The target is a putative HTH-type transcriptional regulator from Rhodobacterales.

Target sequence: MSADQVTDTEFDIPLQQMVTFRLSRIHAKLNAQAARILKETAGISLSQWRIFVMIETHGKITPAQIVKRTDFDKGQVSRTVKGMLKEGLIVVEGSESDQRSHTLEFTDKGYGLFQQARPAMRTRQTALLGSLTANERQVMFTAMDKLELAMEQIEEESRA

Starting binder: SKKEKELLDFIKELVNKPGVMKSLFLKLVGSKKLIEKLKENGIEISDDIDKEELEKIVEKYGDNFKKILYEFFKENPDILYDIAML

Structure prediction before any mutation:
């Protein structure tokens, strides 16, 4: 092995790539697994599940509020809601005077599918979180906070 | 139970992380149960609140706001599980 300083320089580059690569891979795997479970249990997509969760949590919610309160893509939310309306999974209720206040609500069919998928999704979440110790979760939160701060600093420097 | 204790410890961790707390609350604003819980504690919000208005409320009420969210999730663990899979 040549000089340690040459190895350290090369290691810094691969280490940075390993962190963001691992986060991206885990994120993709989590979404793929959720999508598979949702399809198997209720024949719904991950995007549809997310709309259902927002409706269940709020009782009633507009598509604009979904986008505003989440990091979900506006175009994807719009397309998913349109498909869910066409398939009779949700309905629009609302103020006749203000289309922006038109809220989404479950149909009986949509709620049935949500309830079919919900237990398996909760069992999965419990198993995933249960695989980590409390200390491991705390360290992960701290590390994620640091990464988010670094991203904000990069954005600040880009604007300067 | 062990699972219950782990859930309560997790909720405590979340509400003590200001950025995470604000993001989580934004996903829940407009929840009928949350609005009722806040009203019981003297905090009224519209279901139309945006991120900037939320930040002002969180700053205004500080640690009292953390306490309210902790109690809310403790009383409504299903909500926390549901939003974890968004």
């Amino acid at each position: 092995m040549s000089a340690d300083q040459v190895t350290d320089t090369e290691f810094d580059i691969p280490l940075q790539q390993m962190v963001t690569f691992r986060l991206s891979r885990i994120h993709a795997k989590l979404n793929a697994q959720a999508a598979r479970i949702l399809k198997e249990t209720a024949g719904i997509s991950l995007s549809q599940w997310r709309i259902f969760v927002m409706i269940e949590t709020h009782g009633k919610i507009t598509p604009a509020q979904i986008v505003k309160r989440t990091d979900f893509d506006k175009g994807q939310v719009s397309r998913t809601v349109k498909g869910m309306l066409k398939e009779g999974l949700i309905v629009v209720e609302g103020s006749e005077s203000d289309q922006r206040s038109h809220t989404l609500e479950f149909t009986d069919k949509g709620y049935g599918l949500f309830q079919q998928a919900r237990p398996a999704m909760r069992t999965r979440q419990t198993a995933l979180l249960g695989s980590l110790t409390a200390n491991e979760r705390q360290v992960m939160f701290t590390a994620m906070d640091k990464l988010e701060l670094a991203m904000e600093q990069i954005e600040e420097e880009s604007r300067a | 139970s062990k699972k219950e204790k782990e859930l309560l410890d997790f909720i405590k961790e979340l509400v003590n992380k200001p950025g995470v707390m604000k993001s989580l609350f934004l996903k829940l604003v407009g929840s009928k149960k949350l609005i009722e819980k806040l009203k019981e504690n003297g905090i009224e919000i519209s279901d139309d609140i945006d991120k900037e208005e939320l930040e002002k409320i969180v700053e205004k009420y500080g640690d009292n706001f953390k306490k309210i969210l902790y109690e809310f999730f403790k009383e409504n663990p299903d909500i926390l599980y549901d939003i974890a899979m968004l």

All structures and binding effects described here are computed predictions, not laboratory measurements.

Problem: What does Gly30His + Ala84Gln + Met85Arg do to the starting binder?

Solution: Predicted affinity falls, and the starting binder remains the working design. Its Met85 lies against target Met121 and Gln125 and makes a backbone hydrogen bond to Trp49, while its Gly30 and Ala84 only graze the target. The variant cannot be placed reliably, so no single swap can be blamed.

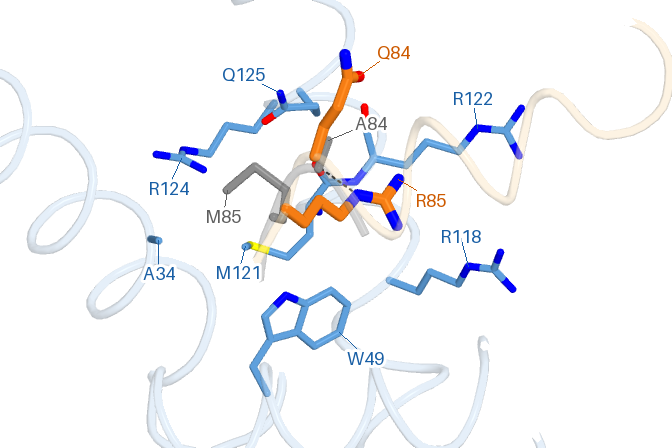
Met85Arg and Ala84Gln near target Trp49, Met121 and Gln125, with old side chains gray, new ones orange and target residues blue. In every panel, a dashed line is a polar contact in that particular model; the text follows the consensus of the predictions, so the two can differ.

Problem: How does the binder fare with Ser31Thr + Leu86Ser?

Solution: It is predicted to bind worse, and the pair is dropped. Binder Ser31 hydrogen-bonds to the backbone of target Thr57, and binder Leu86 nestles among target Arg50, Val53, Met54 and Phe72. Serine plausibly suits that largely greasy patch poorly, but the swaps come together and the new binding geometry is uncertain.

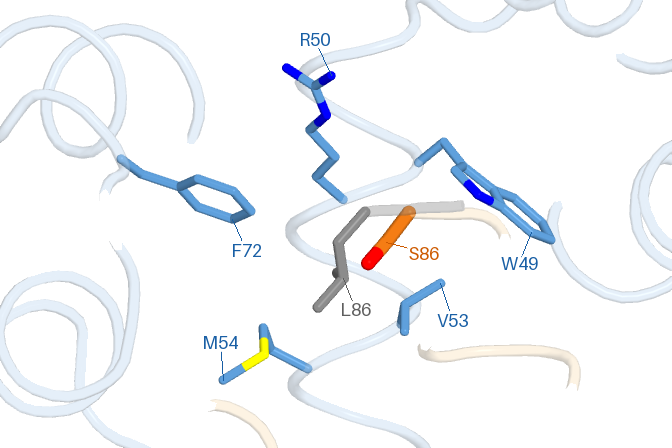
Leu86Ser beside target Arg50, Val53, Met54 and Phe72.

Problem: What follows from Leu28His, in the binder's second helix?

Solution: This swap is expected to hurt, so leucine stays. Leu28 rests on target Thr57, whereas the histidine variant has no dependable placement. A flat, more polar ring may be a poor substitute for an aliphatic side chain here.

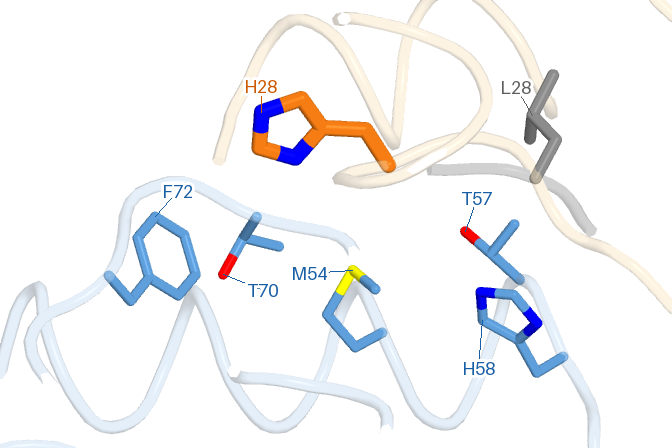
Leu28His, laid onto the earlier design's pose, near target Met54, Thr57 and His58.

Problem: What is the effect of Lys27Leu + Asp82Gln?

Solution: Predicted affinity is about unchanged, and neither swap is kept. Binder Leu27 retains the backbone hydrogen bond to target His58 and adds contact with Met54. In helix 6, binder Gln82 gives up aspartate's salt bridge to target Arg118, and hydrogen bonds from binder Val29 and Ser31 also disappear. Gains and losses may cancel.

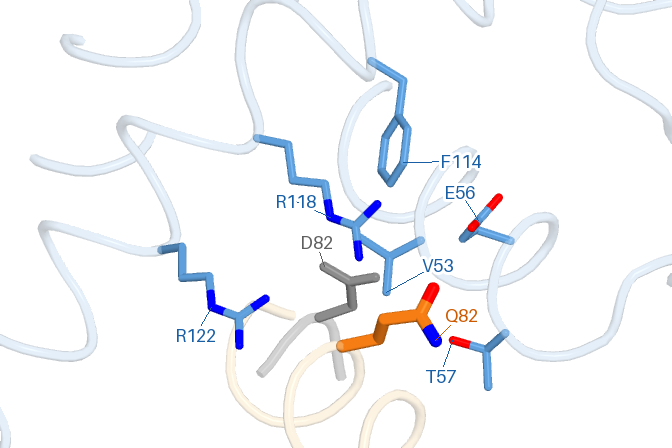
Asp82Gln among target Val53, Glu56, Thr57 and Arg118.

Problem: How does Lys17Leu + Leu28Ile compare with the working design?

Solution: Predicted affinity rises, and this becomes the working design. In a binder loop, Leu17 trades lysine's salt bridge with target Asp145 for contact with Gln138, while staying against Phe141. Binder Ile28 meets target Thr57 as leucine does, although binder Val29 and Ser31 lose hydrogen bonds. A nonpolar neighbour may suit the Phe141 ring, but this step does not separate the swaps.

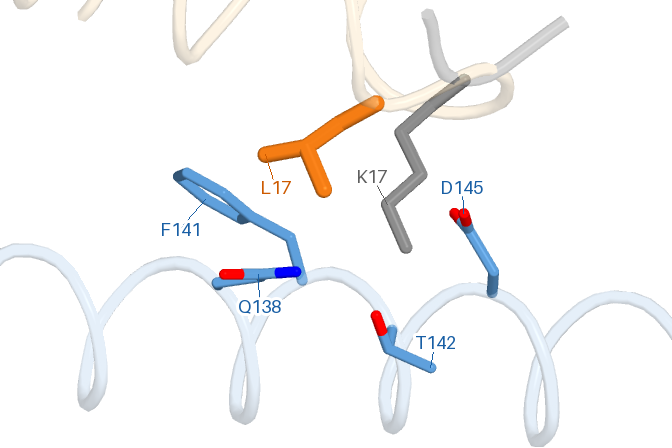
Lys17Leu beside target Gln138, Phe141 and Asp145.

Problem: What happens with Ile28Lys in the binder?

Solution: The predicted effect is strongly negative, and Ile28 stays. Its contact with target Thr57 gives way to a complex that cannot be modelled with confidence. Together with the histidine result, this suggests that the position favors an aliphatic side chain over a polar or charged one.

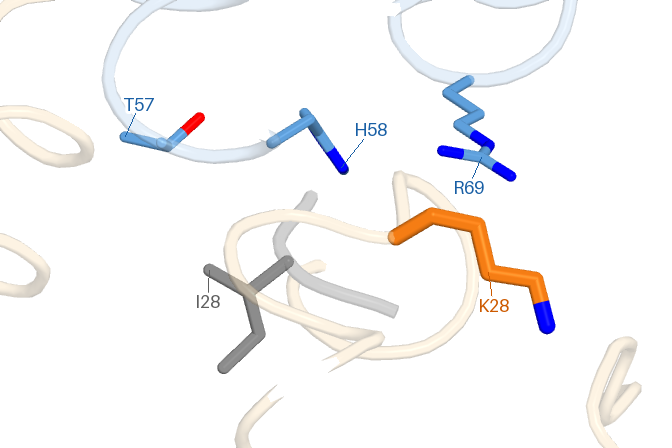
Ile28Lys near target Thr57, His58 and Arg69.

Problem: What does Glu13Phe + Gly30His do?

Solution: The pair is predicted to be harmful and is set aside. In the working design, Glu13 of helix 1 touches target Ala134 and forms a salt bridge with Arg137, while the binder's loop residue Gly30 skims target His58 and Arg69. With no trustworthy structure for the variant, the cause remains open.

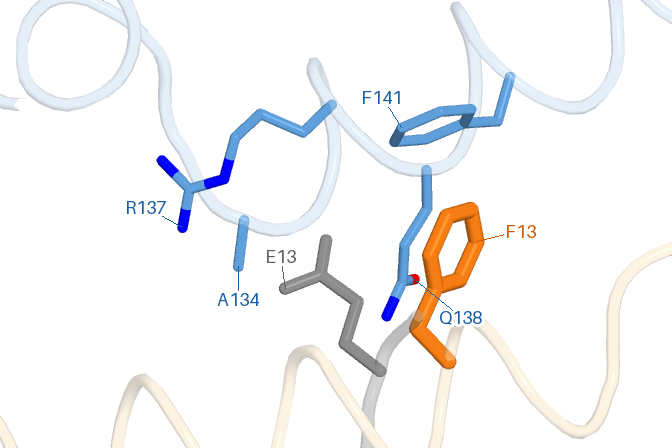
Glu13Phe near target Ala134, Arg137 and Phe141.

Problem: How does the binder respond to Asp82Leu?

Solution: The swap is predicted to be harmless but no real gain, so Asp82 stays. Leucine gives up salt bridges to target Arg118 and Arg122 and lies against Val53, Glu56, Thr57, Phe114 and Arg118. Elsewhere, binder Ile28 loses its contact with target Thr57. Broader packing may offset these losses, and a charge at binder position 82 appears optional.

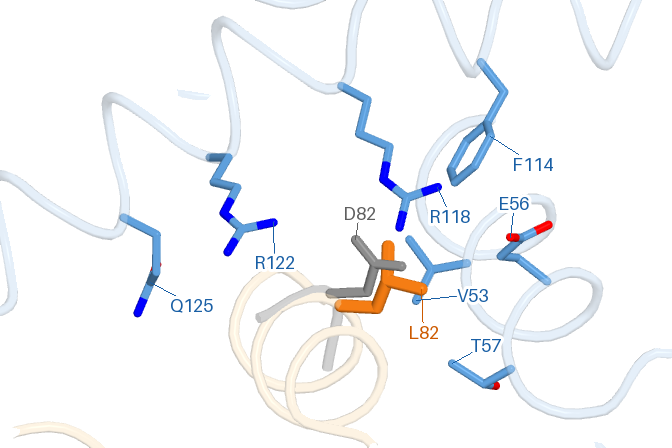
Asp82Leu among target Val53, Phe114, Arg118 and Arg122.

Problem: What comes of Lys27Asp, in binder helix 2?

Solution: Predicted affinity falls, and lysine is retained. Lys27 makes a backbone hydrogen bond to target His58, and the variant's placement is unreliable, so the contacts do not explain the loss. Aspartate is a poor helix former and might disturb the local backbone.

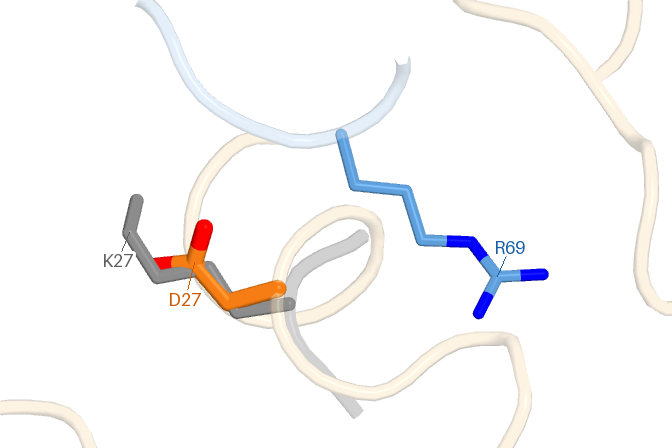
Lys27Asp with target Arg69.

Problem: What does Leu17Gly do in the loop after binder helix 1?

Solution: The variant is predicted to bind worse, so Leu17 stays. Leucine covers target Gln138 and Phe141, whereas glycine makes no lasting contact. Made alone, this swap suggests that a side chain here matters, though glycine may also loosen the loop.

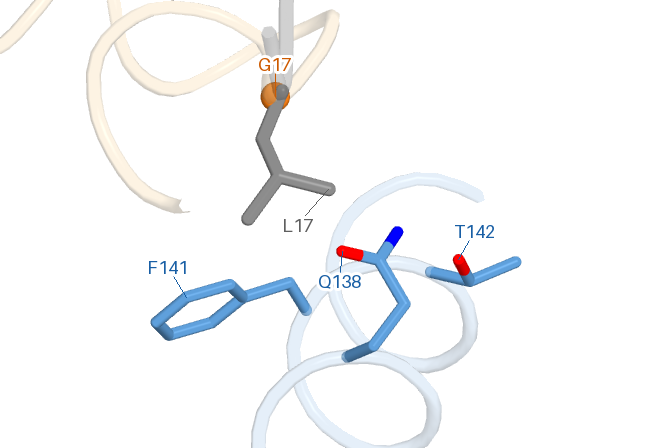
Leu17Gly beside target Gln138, Phe141 and Thr142.

Problem: How does Ala84Ser, in binder helix 6, turn out?

Solution: It is expected to help and joins the working design. Alanine has no consistent partner, and serine only brushes target Gln125, which hardly explains the gain. Binder Met85 and Leu86 pick up contacts with target Trp49 and Met54, respectively, so the helix end may settle differently, even though binder Asp82 comes near the like-charged target Glu56.

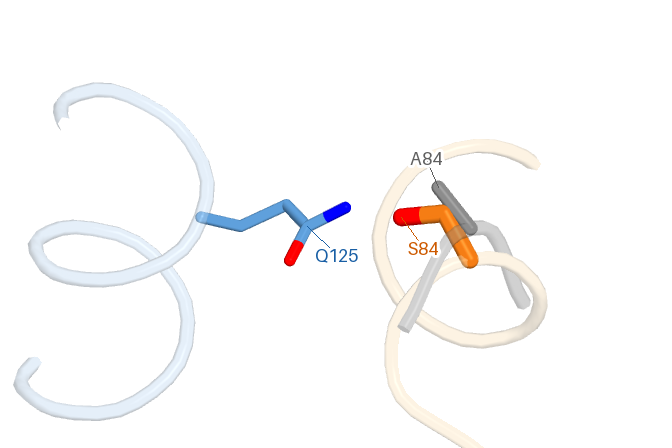
Ala84Ser next to target Gln125.

Problem: What is the result of Glu13Phe + Asp78Glu?

Solution: Predicted affinity holds roughly level, and the working design is unchanged. Binder Phe13 exchanges the salt bridge to target Arg137 for packing against Gln138 and Phe141. In helix 6, binder Glu78 scarcely reaches target Arg122, with which aspartate forms a salt bridge and a backbone hydrogen bond. A gain at one site could be hiding a loss at the other.

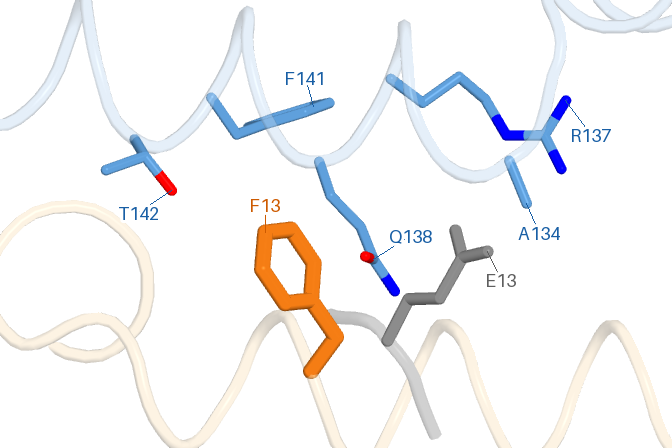
Glu13Phe beside target Arg137, Gln138 and Phe141.

Problem: What does Met85Ser do near the binder's C-terminus?

Solution: The predicted effect is positive, and Ser85 is carried forward. Methionine has a backbone hydrogen bond to target Trp49 and leans on Trp49, Met121, Arg122 and Gln125. Serine sheds that packing but hydrogen-bonds to Trp49, and binder Asp82 gains contact with target Val53 while losing its closeness to Glu56. A small polar residue may let the helix sit more comfortably.

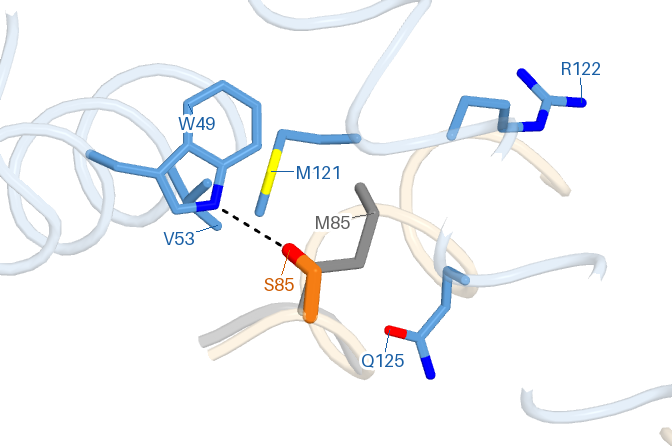
Met85Ser near target Trp49, Met121, Arg122 and Gln125.

Problem: How does the binder fare with Lys27Arg + Tyr81Glu?

Solution: These swaps are expected to hurt and are discarded. Binder Arg27 preserves the backbone hydrogen bond to target His58, while binder Glu81, in helix 6, stays against target Arg122 and adds a salt bridge to it. The contacts do not account for the decline, a reminder that an added salt bridge need not raise predicted affinity.

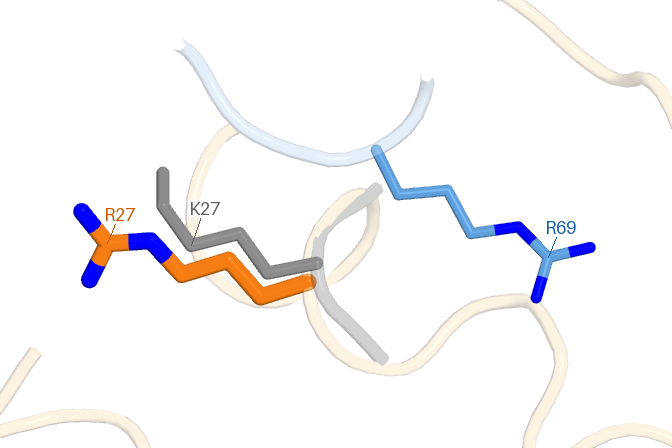
Lys27Arg with target Arg69.

Problem: What happens when Leu86Ser is made alone?

Solution: Predicted affinity falls sharply, and the swap is rejected. At the binder's tip, serine keeps the backbone hydrogen bond to target Arg50 and contact with Val53, but loses leucine's packing against Arg50 and Phe72. The hydrogen bond from binder Ser85 to target Trp49 also goes. This patch seems to need a sizeable hydrophobic side chain.

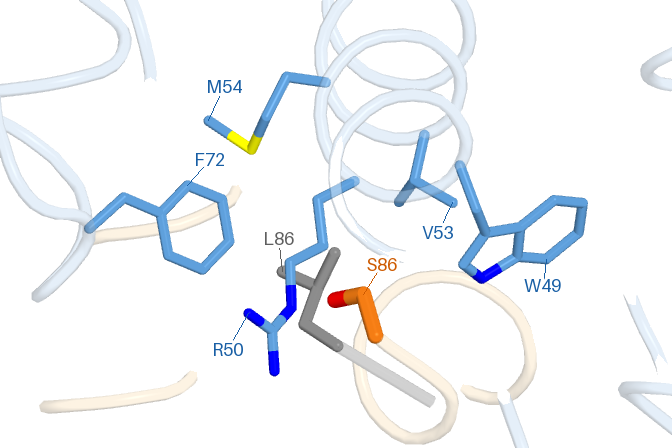
Leu86Ser among target Trp49, Arg50, Val53 and Phe72.

Problem: What is the effect of Gly19Asn + Leu86Met?

Solution: The binder is predicted to bind better, and both swaps are kept. In helix 2, binder Asn19 hydrogen-bonds to target Asp145, where glycine has no stable contact. Binder Met86 keeps leucine's contacts with target Arg50, Val53 and Phe72 and also reaches Met54, perhaps because it is longer and more flexible. Either swap, or both, could supply the gain.

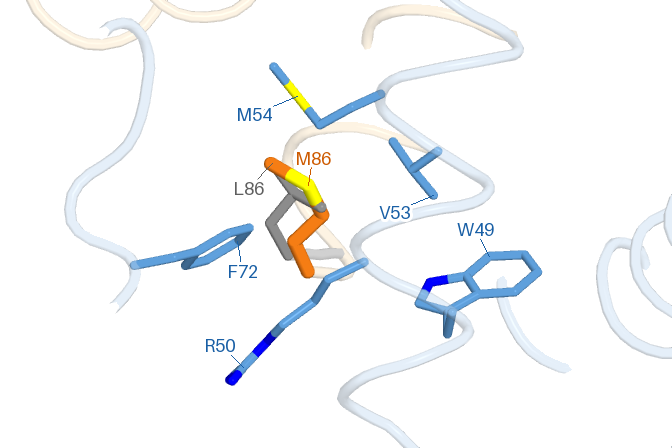
Leu86Met among target Arg50, Val53, Met54 and Phe72.

Problem: What comes of Glu6Leu + Phe10Tyr + Glu13Ile, along binder helix 1?

Solution: The set is predicted to be helpful and enters the working design. Binder Leu6 reaches target Leu129, Gly130 and Arg137, where glutamate has no persistent partner. Binder Tyr10 stays on target Leu129 and shifts from Arg137 to Phe141. Binder Ile13 lies across target Arg137, Gln138 and Phe141, while binder Asp9 takes over Glu13's salt bridge to Arg137. The helix face probably benefits from being more hydrophobic, though the credit belongs to the group.

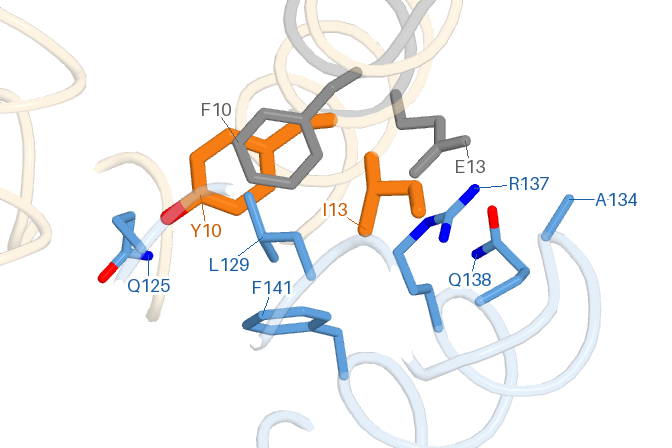
Glu13Ile and Phe10Tyr near target Leu129, Arg137, Gln138 and Phe141.

Problem: How does the binder respond to Leu6Lys?

Solution: The predicted effect is negative, so Leu6 stays. Lysine loses contact with target Leu129 and only skims Gly130 and Arg137. Binder Asp9 loses its salt bridge, and binder Ile13 its packing against target Arg137 and Phe141. A positive charge near the arginine, along with less nonpolar contact, may unsettle this stretch of helix.

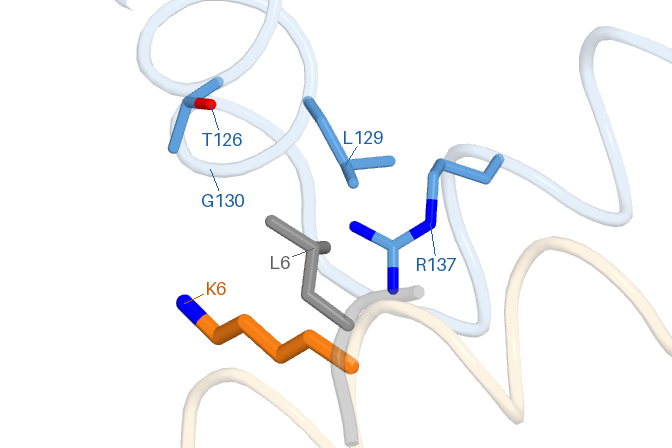
Leu6Lys near target Leu129, Gly130 and Arg137.

The best design overall carries Glu6Leu + Phe10Tyr + Glu13Ile + Lys17Leu + Gly19Asn + Leu28Ile + Ala84Ser + Met85Ser + Leu86Met. It is predicted to bind far better than the starting binder, and its interface is modelled with confidence.

Final binder: SKKEKLLLDYIKILVNLPNVMKSLFLKIVGSKKLIEKLKENGIEISDDIDKEELEKIVEKYGDNFKKILYEFFKENPDILYDISSM

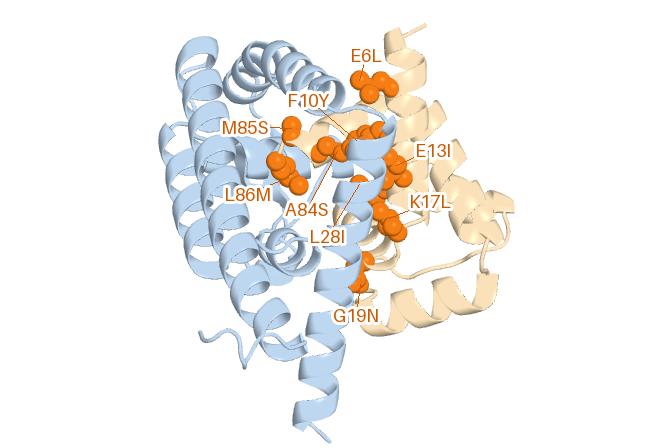
The whole final complex, with the target pale blue, the binder pale orange and side chains that differ from the start as orange spheres.

For this target, the predictions favor a large hydrophobic side chain, methionine or leucine, at binder position 86, against target Arg50, Val53, Met54 and Phe72. Just before it they favor serine at binder positions 84 and 85, the latter hydrogen-bonding to target Trp49. Binder position 28, on target Thr57, does best with isoleucine or leucine.

They also favor a largely nonpolar face, made of binder Leu6, Tyr10, Ile13, Leu14 and Leu17, over the target surface around Leu129, Arg137 and Phe141. Polar contacts flank it, from binder Asp9 to target Arg137 and from binder Asn19 to target Asp145, though their separate value is untested. Binder Asp78 and Asp82 pair with target Arg122, and Asp82 also with Arg118, but leucine serves about equally well at position 82.

The binder changes that the predictions disfavor on their own are serine at 86, histidine or lysine at 28, aspartate at 27, glycine at 17 and lysine at 6. Binder His30, Glu81 and Arg85 are among the residues seen only in combinations predicted to hurt, so they call for caution without being individually to blame.